Client: How does a binder grip a mostly helical surface where greasy methionine, leucine and valine side chains lie among charged and polar ones? My target is the SCP2 sterol-binding domain-containing protein from an Alphaproteobacteria bacterium, possibly just one domain of it.

The target sequence is: MTLDTLIARFQDKLKTHPDFRATVKFDLGADGILLVDSTSRPGKVAAQDGEAQLTLTLAKDLLLGFMAGTKDPNVAYLTGKLKVKGPMGLAMKLNALLED

My starting design, a 94-residue minibinder, is: SLTPEEEARYQKIYRKELDAVKKELEALVEEMKAQKGKTPDDEIAIRRGETLKRKAQEIIDDPEVDAKGLKSSVEVVENMIKFLKQAIARLKAQ

This is the structural model for those sequences.
Amino acid sequence: MTLDTLIARFQDKLKTHPDFRATVKFDLGADGILLVDSTSRPGKVAAQDGEAQLTLTLAKDLLLGFMAGTKDPNVAYLTGKLKVKGPMGLAMKLNALLED
Amino acid sequence: SLTPEEEARYQKIYRKELDAVKKELEALVEEMKAQKGKTPDDEIAIRRGETLKRKAQEIIDDPEVDAKGLKSSVEVVENMIKFLKQAIARLKAQ
């Protein structure tokens, strides 16, 4: 699954979660950065850096595993393979979106 | 870096600690459920606490999780405990 596929899947998630309004950055290390901006509609997902309310740091293959259902975001978060920086309340809303 | 003997010792220590904070998390989730005046965000926090409690047990039981992962899990559960304590205090004050 490529970054373009991740972008498309996140765009679909935003469509089905219109009450999620935030800026989120996925820092994939050497594989780049995905920036999600859903503070206005339609929400935007792009392969670019920027400021965000939440920053999630994880390997690209781990994020692909979340989308494929082969990896559990909760276990990854607990064990430190997914790091989250930002307000906990917003992070919980994002986790609910990712689990749906 | 840890020797194999140190790794095994810290894994045992952190599993015990994770079990302890998991039990505290469970108690706080039950206390929060009993509060009146909860918002939808409070309900999200309750479900999150329930999920983390269940996943912490899976981590305790997983022999492949190393000491670093176990220590991280303790810290994550401790942060959720702090969050729930603050939410409970707010709900009791209203």

Consultant: It has to cover the greasy groups while accommodating their polar neighbours, and this design approaches with its second and third helices. All the structures and binding effects we discuss are computed, not measured.

Client: Binder Lys55, in helix 2, lies against target Asp72, Asn74 and Val75 and forms a salt bridge with the aspartate. Is binding preserved in the p.Lys55Phe variant?

Consultant: No, predicted binding is greatly reduced, and no reliable bound arrangement emerges. Phenylalanine cannot form the salt bridge, and its rigid ring may fit poorly where a slender chain lay. The starting design remains our template, the best so far, on which each variant is built.

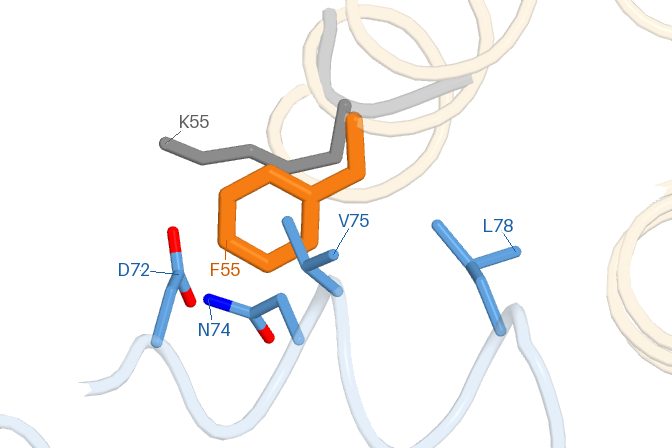
The p.Lys55Phe variant is laid onto the earlier pose near target Asp72, Asn74, Val75 and Leu78, with the old side chain gray, the new one orange and target residues blue. Dashes in these pictures mark polar contacts in a single prediction; some don't hold up in repeat predictions, and the text doesn't count them.

Client: Binder Ser73, in helix 3, nestles against target Leu78 and hydrogen-bonds to its backbone through both side chain and main chain. Does p.Ser73Ile enhance binding?

Consultant: No, it is predicted to diminish sharply, leaving the binder's placement uncertain. Isoleucine lacks the hydroxyl, and its branched bulk probably obstructs the close approach of the two backbones.

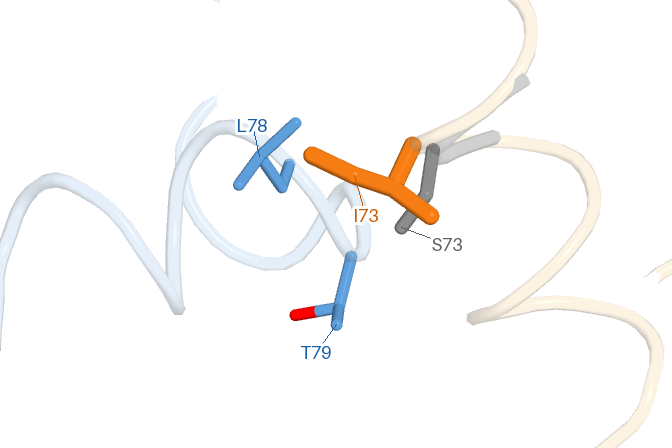
The p.Ser73Ile variant is laid onto the earlier pose beside target Leu78 and Thr79.

Client: Binder Asn79, in helix 3, only grazes target Met88. Would p.Asn79Met outcompete the template?

Consultant: Plausibly not; they look evenly matched in the predictions. Methionine brushes target Tyr77 and Met88, apparently too lightly for its greasiness to help. We keep asparagine.

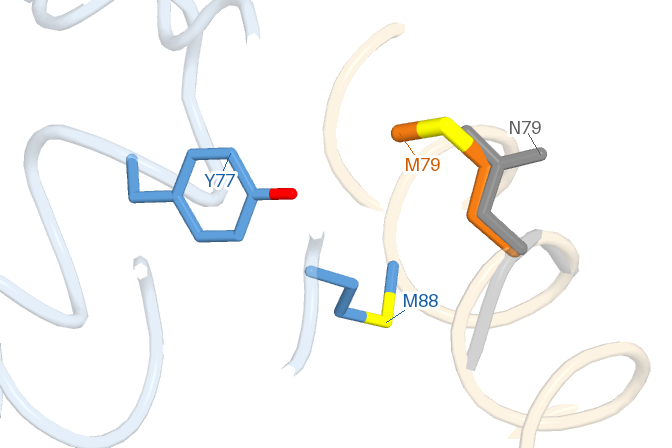
The p.Asn79Met substitution is shown with target Tyr77 and Met88.

Client: Back at the binder lysine that pairs with target Asp72, is p.Lys55His a neutral change?

Consultant: No, it is predicted to be highly detrimental, with no dependable docking. Histidine is shorter and mostly uncharged at neutral pH, so it probably replaces neither lysine's reach nor its charge.

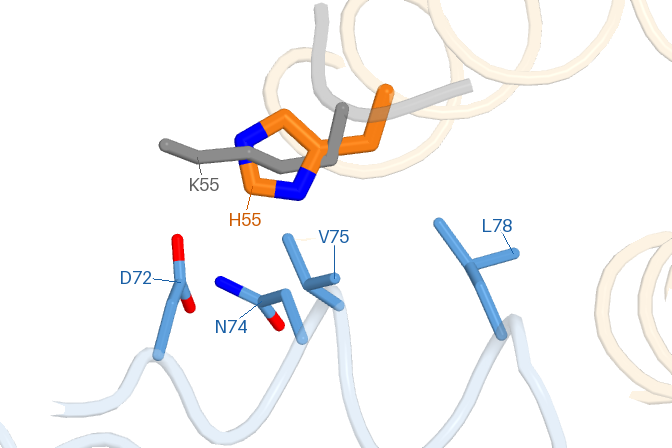
The p.Lys55His substitution is shown with target Asp72, Asn74, Val75 and Leu78.

Client: Is binding preserved when p.Ser73Phe replaces the binder serine bonded to target Leu78's backbone?

Consultant: No, the prediction falls far below the template and offers no trustworthy complex. The ring likely needs room that this junction lacks, and it cannot supply the hydroxyl's hydrogen bond.

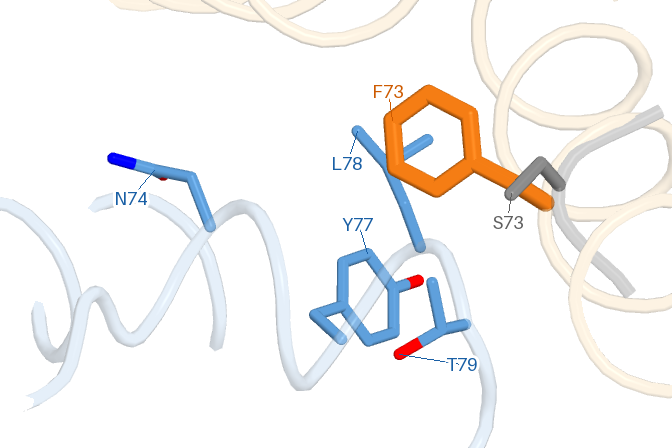
The p.Ser73Phe variant is laid onto the earlier pose near target Asn74, Tyr77, Leu78 and Thr79.

Client: At that same contact with target Leu78, does p.Ser73Leu enhance binding?

Consultant: No, expected binding is much diminished, again without a settled pose. Leucine branches farther from the backbone than isoleucine does, so the branch point alone seems not to be the trouble. Both add bulk and remove the hydroxyl.

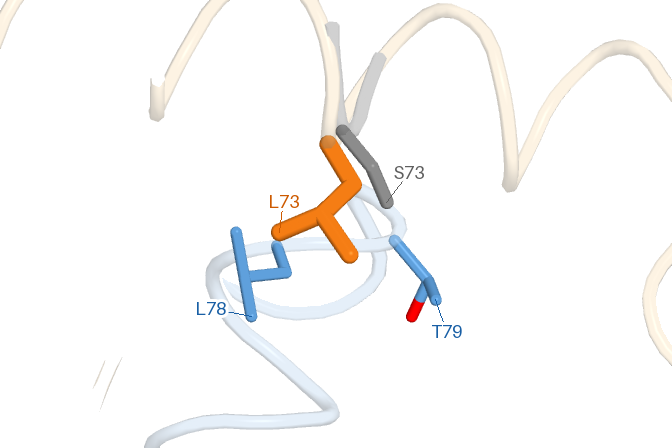
The p.Ser73Leu variant is laid onto the earlier pose beside target Leu78 and Thr79.

Client: Binder Lys55 offers target Asp72 a positive charge, as arginine could. Would p.Lys55Arg outcompete the template?

Consultant: No, it is predicted to lose by a wide margin, and its position on the target is unresolved. Charge alone appears insufficient. Arginine's broad, flat tip may not fit where lysine runs past target Asn74 and Val75.

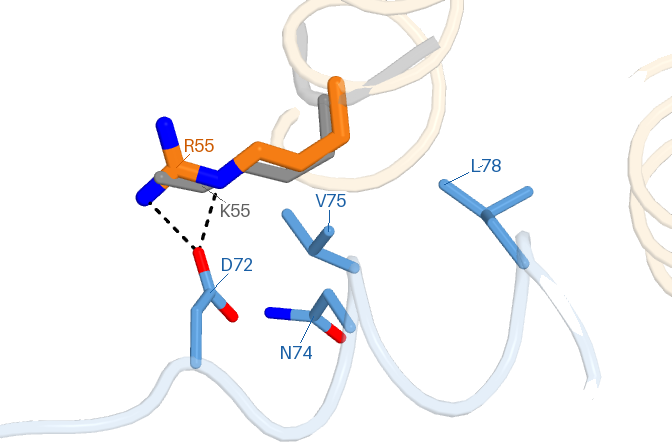
The p.Lys55Arg substitution is shown with target Asp72, Asn74, Val75 and Leu78.

Client: Is p.Lys55Glu, which reverses the charge facing target Asp72, neutral for binding?

Consultant: No, it is predicted to be detrimental, though less so than the other replacements here. Glutamate still touches target Val75 but puts its negative charge near Asp72. Meanwhile, binder Arg48 gains contact with target Tyr77 and a hydrogen bond to Asn95. Since glutamate fares better than arginine, I infer that a slim shape matters alongside charge. Lysine stays.

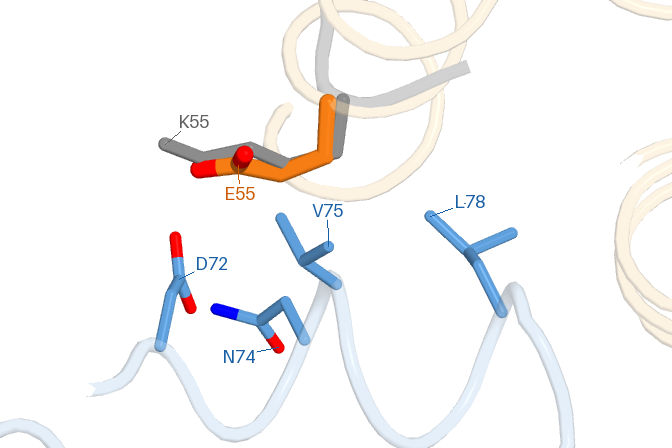
The p.Lys55Glu substitution is shown with target Asp72, Asn74, Val75 and Leu78.

Client: Returning to binder Asn79 and its faint contact with target Met88, is binding preserved in p.Asn79Asp?

Consultant: Preserved and greatly improved, according to the prediction. Aspartate still only skims Met88, while binder Ala45 now rests on target Met92. The added charge might subtly influence how the helices sit, but these contacts do not explain so large a gain. This variant becomes the template.

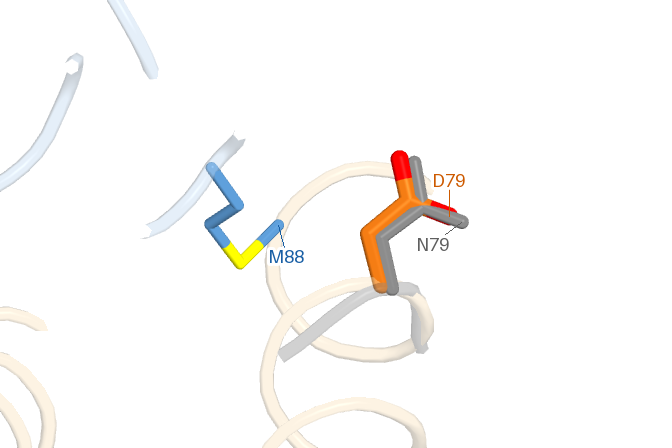
The p.Asn79Asp substitution is shown with target Met88.

Client: Binder Phe83, in helix 3, lies against target Met88 and Met92. Does p.Phe83Tyr enhance binding?

Consultant: Yes, predicted binding is enhanced. Tyrosine touches the same methionines, whose flexible, sulfur-bearing chains generally suit aromatic rings. Its hydroxyl gains no evident bonding partner on the target, so the source of the advantage is unclear. Tyr83 joins Asp79 in the template.

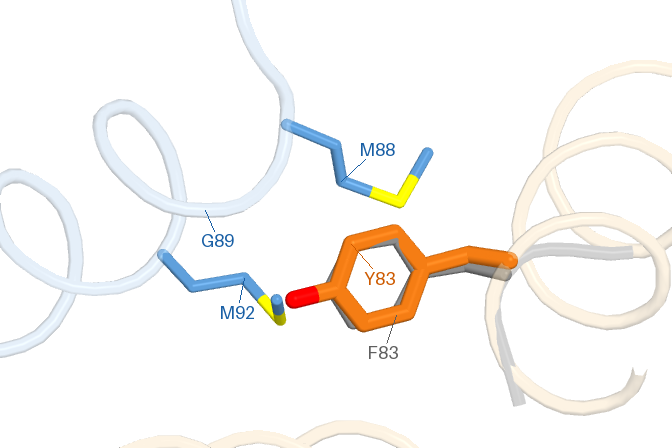
The p.Phe83Tyr substitution is shown with target Met88, Gly89 and Met92.

Client: With that tyrosine covering target Met88 and Met92, would p.Tyr83Gln outcompete the template?

Consultant: No, it would be expected to lose heavily. Glutamine makes no lasting target contact, and the binder shifts. Binder Asp41 loses its salt bridge to target Lys93, and binder Arg48 no longer lies against target Met92 and Asn95. The ring probably anchors this end of the interface, so we retain it.

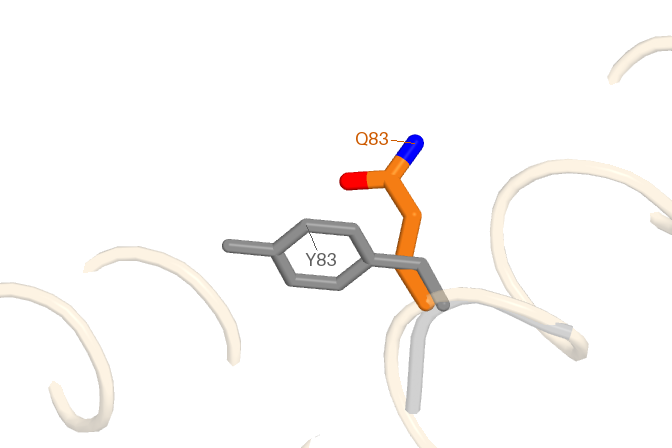
For p.Tyr83Gln, the old binder is laid onto the new pose, with no target residue close enough to be drawn.

Client: Binder Val76, in helix 3, sits against target Tyr77 and Leu78. Is p.Val76Ile neutral?

Consultant: Yes, neutral in the prediction. Isoleucine meets the same two residues, suggesting that its extra carbon is tolerated but adds little. The template keeps valine.

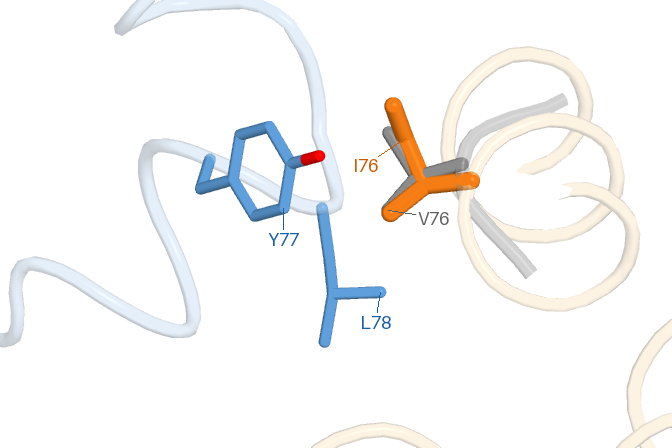
The p.Val76Ile substitution is shown with target Tyr77 and Leu78.

Client: In the starting model, binder Arg48, in helix 2, hydrogen-bonds to target Asn74 and leans on Met92 and Asn95. Is binding preserved in p.Arg48His?

Consultant: Preserved and improved, the modelling says. Histidine keeps only the Met92 contact, so the asparagine contacts appear dispensable. A compact ring may sit against methionine more comfortably than a long, charged chain, though the contacts alone do not establish that. His48 is carried into the template.

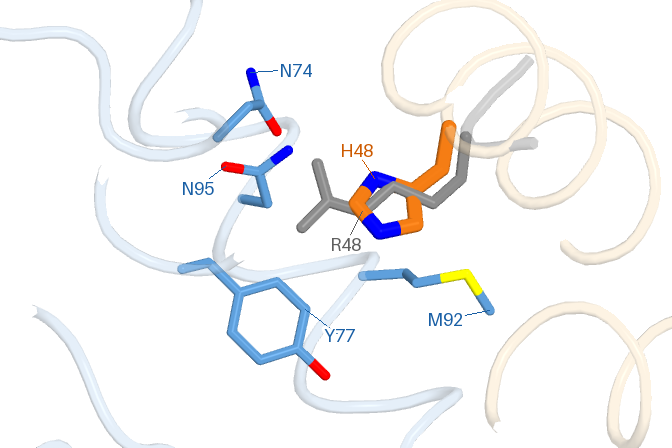
The p.Arg48His substitution is shown with target Asn74, Tyr77, Met92 and Asn95.

Client: Binder Val65, in a loop, scarcely reaches target Thr79. Does p.Val65Tyr enhance binding?

Consultant: No, predicted binding is essentially unaltered, although tyrosine now lies against target Val75 and Thr79. Added contact at the rim may merely offset the cost of holding a large side chain still. Valine remains.

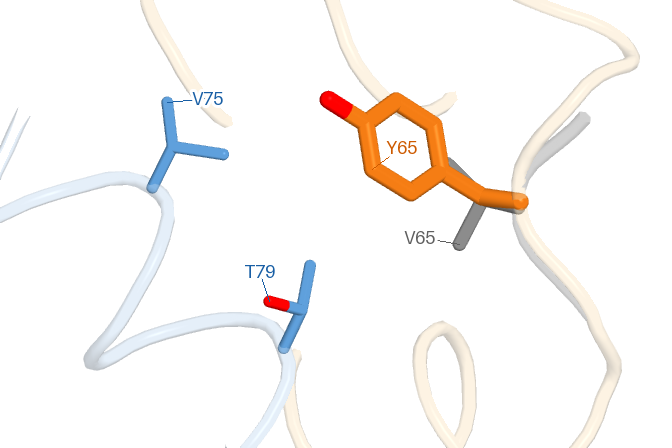
The p.Val65Tyr substitution is shown with target Val75 and Thr79.

Client: Binder Ser73 still bonds to target Leu78's backbone. Would p.Ser73Tyr outcompete the present template?

Consultant: No, it is predicted to lose badly, with no convincing bound structure. Tyrosine has a hydroxyl, but at the far end of a large ring, presumably out of position. As with the other replacements, crowding and loss of the short hydrogen bond could both contribute.

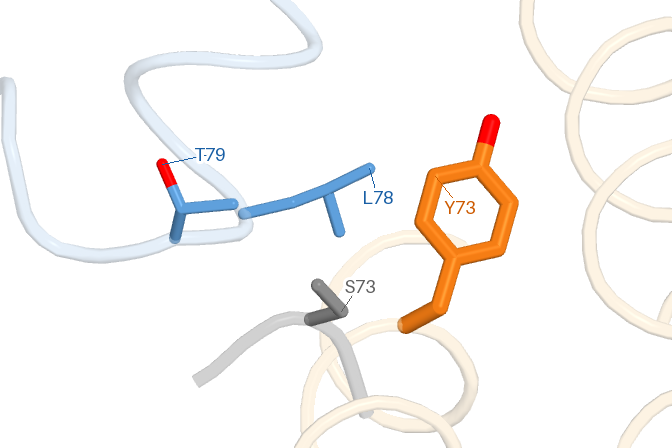
The p.Ser73Tyr variant is laid onto the earlier pose beside target Leu78 and Thr79.

Client: Binder Ile59, in helix 2, contacts target Leu78 and Thr79. Is p.Ile59Leu neutral?

Consultant: Yes, it is computed to be neutral. Leucine keeps both contacts, so either branching pattern seems to serve. The template keeps isoleucine.

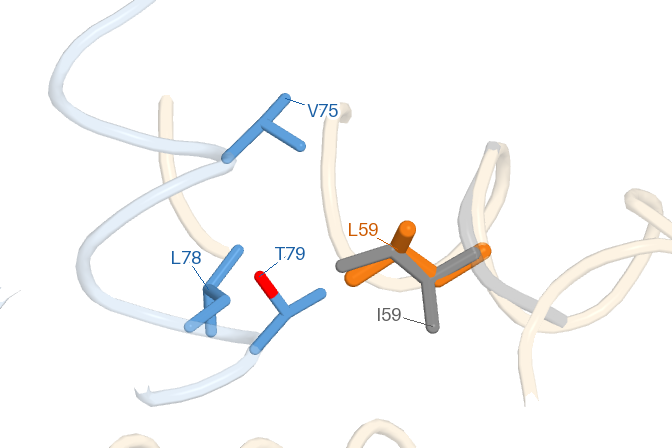
The p.Ile59Leu substitution is shown with target Val75, Leu78 and Thr79.

Client: Which design comes out best overall?

Consultant: The one carrying p.Arg48His/p.Asn79Asp/p.Phe83Tyr. Its predicted binding is far better than the starting design's, and its interface is modelled with confidence.

Its sequence is: SLTPEEEARYQKIYRKELDAVKKELEALVEEMKAQKGKTPDDEIAIRHGETLKRKAQEIIDDPEVDAKGLKSSVEVVEDMIKYLKQAIARLKAQ

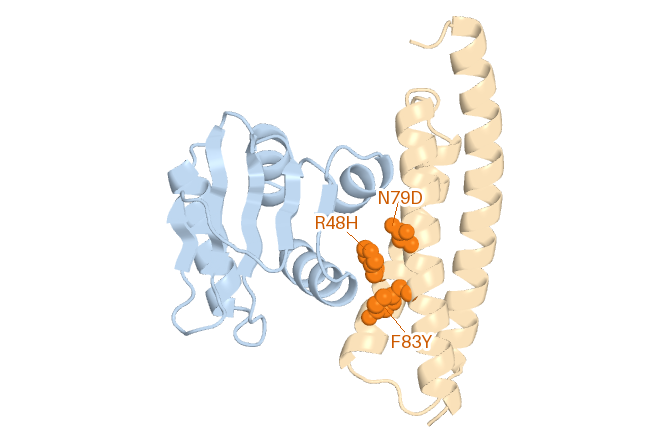
The whole final complex shows the target in pale blue and the binder in pale orange, with side chains that differ from the start as orange spheres.

Client: So what does this target want from a binder?

Consultant: The predictions favor covering two greasy patches. Around target Met92, binder Ile44, Ala45, His48 and Met80 gather with Tyr83, which also reaches target Met88 and Gly89. Position 83 favors an aromatic ring, tyrosine over phenylalanine, and position 48 favors histidine over arginine. Around target Leu78, binder Leu52, Ile59 and Val76 supply aliphatic side chains, with similar residues tolerated at 59 and 76.

Polar contacts flank these patches. Binder Ser73 bonds to target Leu78's backbone, and binder Ser72 to the backbones of target Leu78 and Gly80. Binder Lys55 pairs with target Asp72, and binder Asp41 with target Lys93, though binder positions 41 and 72 are untested. Aspartate is strongly favored at binder position 79, for reasons the contacts leave open.

The predictions argue against bulky replacements for binder Ser73, against rings, arginine or a negative charge in place of Lys55, and against trading the ring at 83 for glutamine. Extra greasy contact at the rim, at binder positions 65 or 79, brings no predicted gain.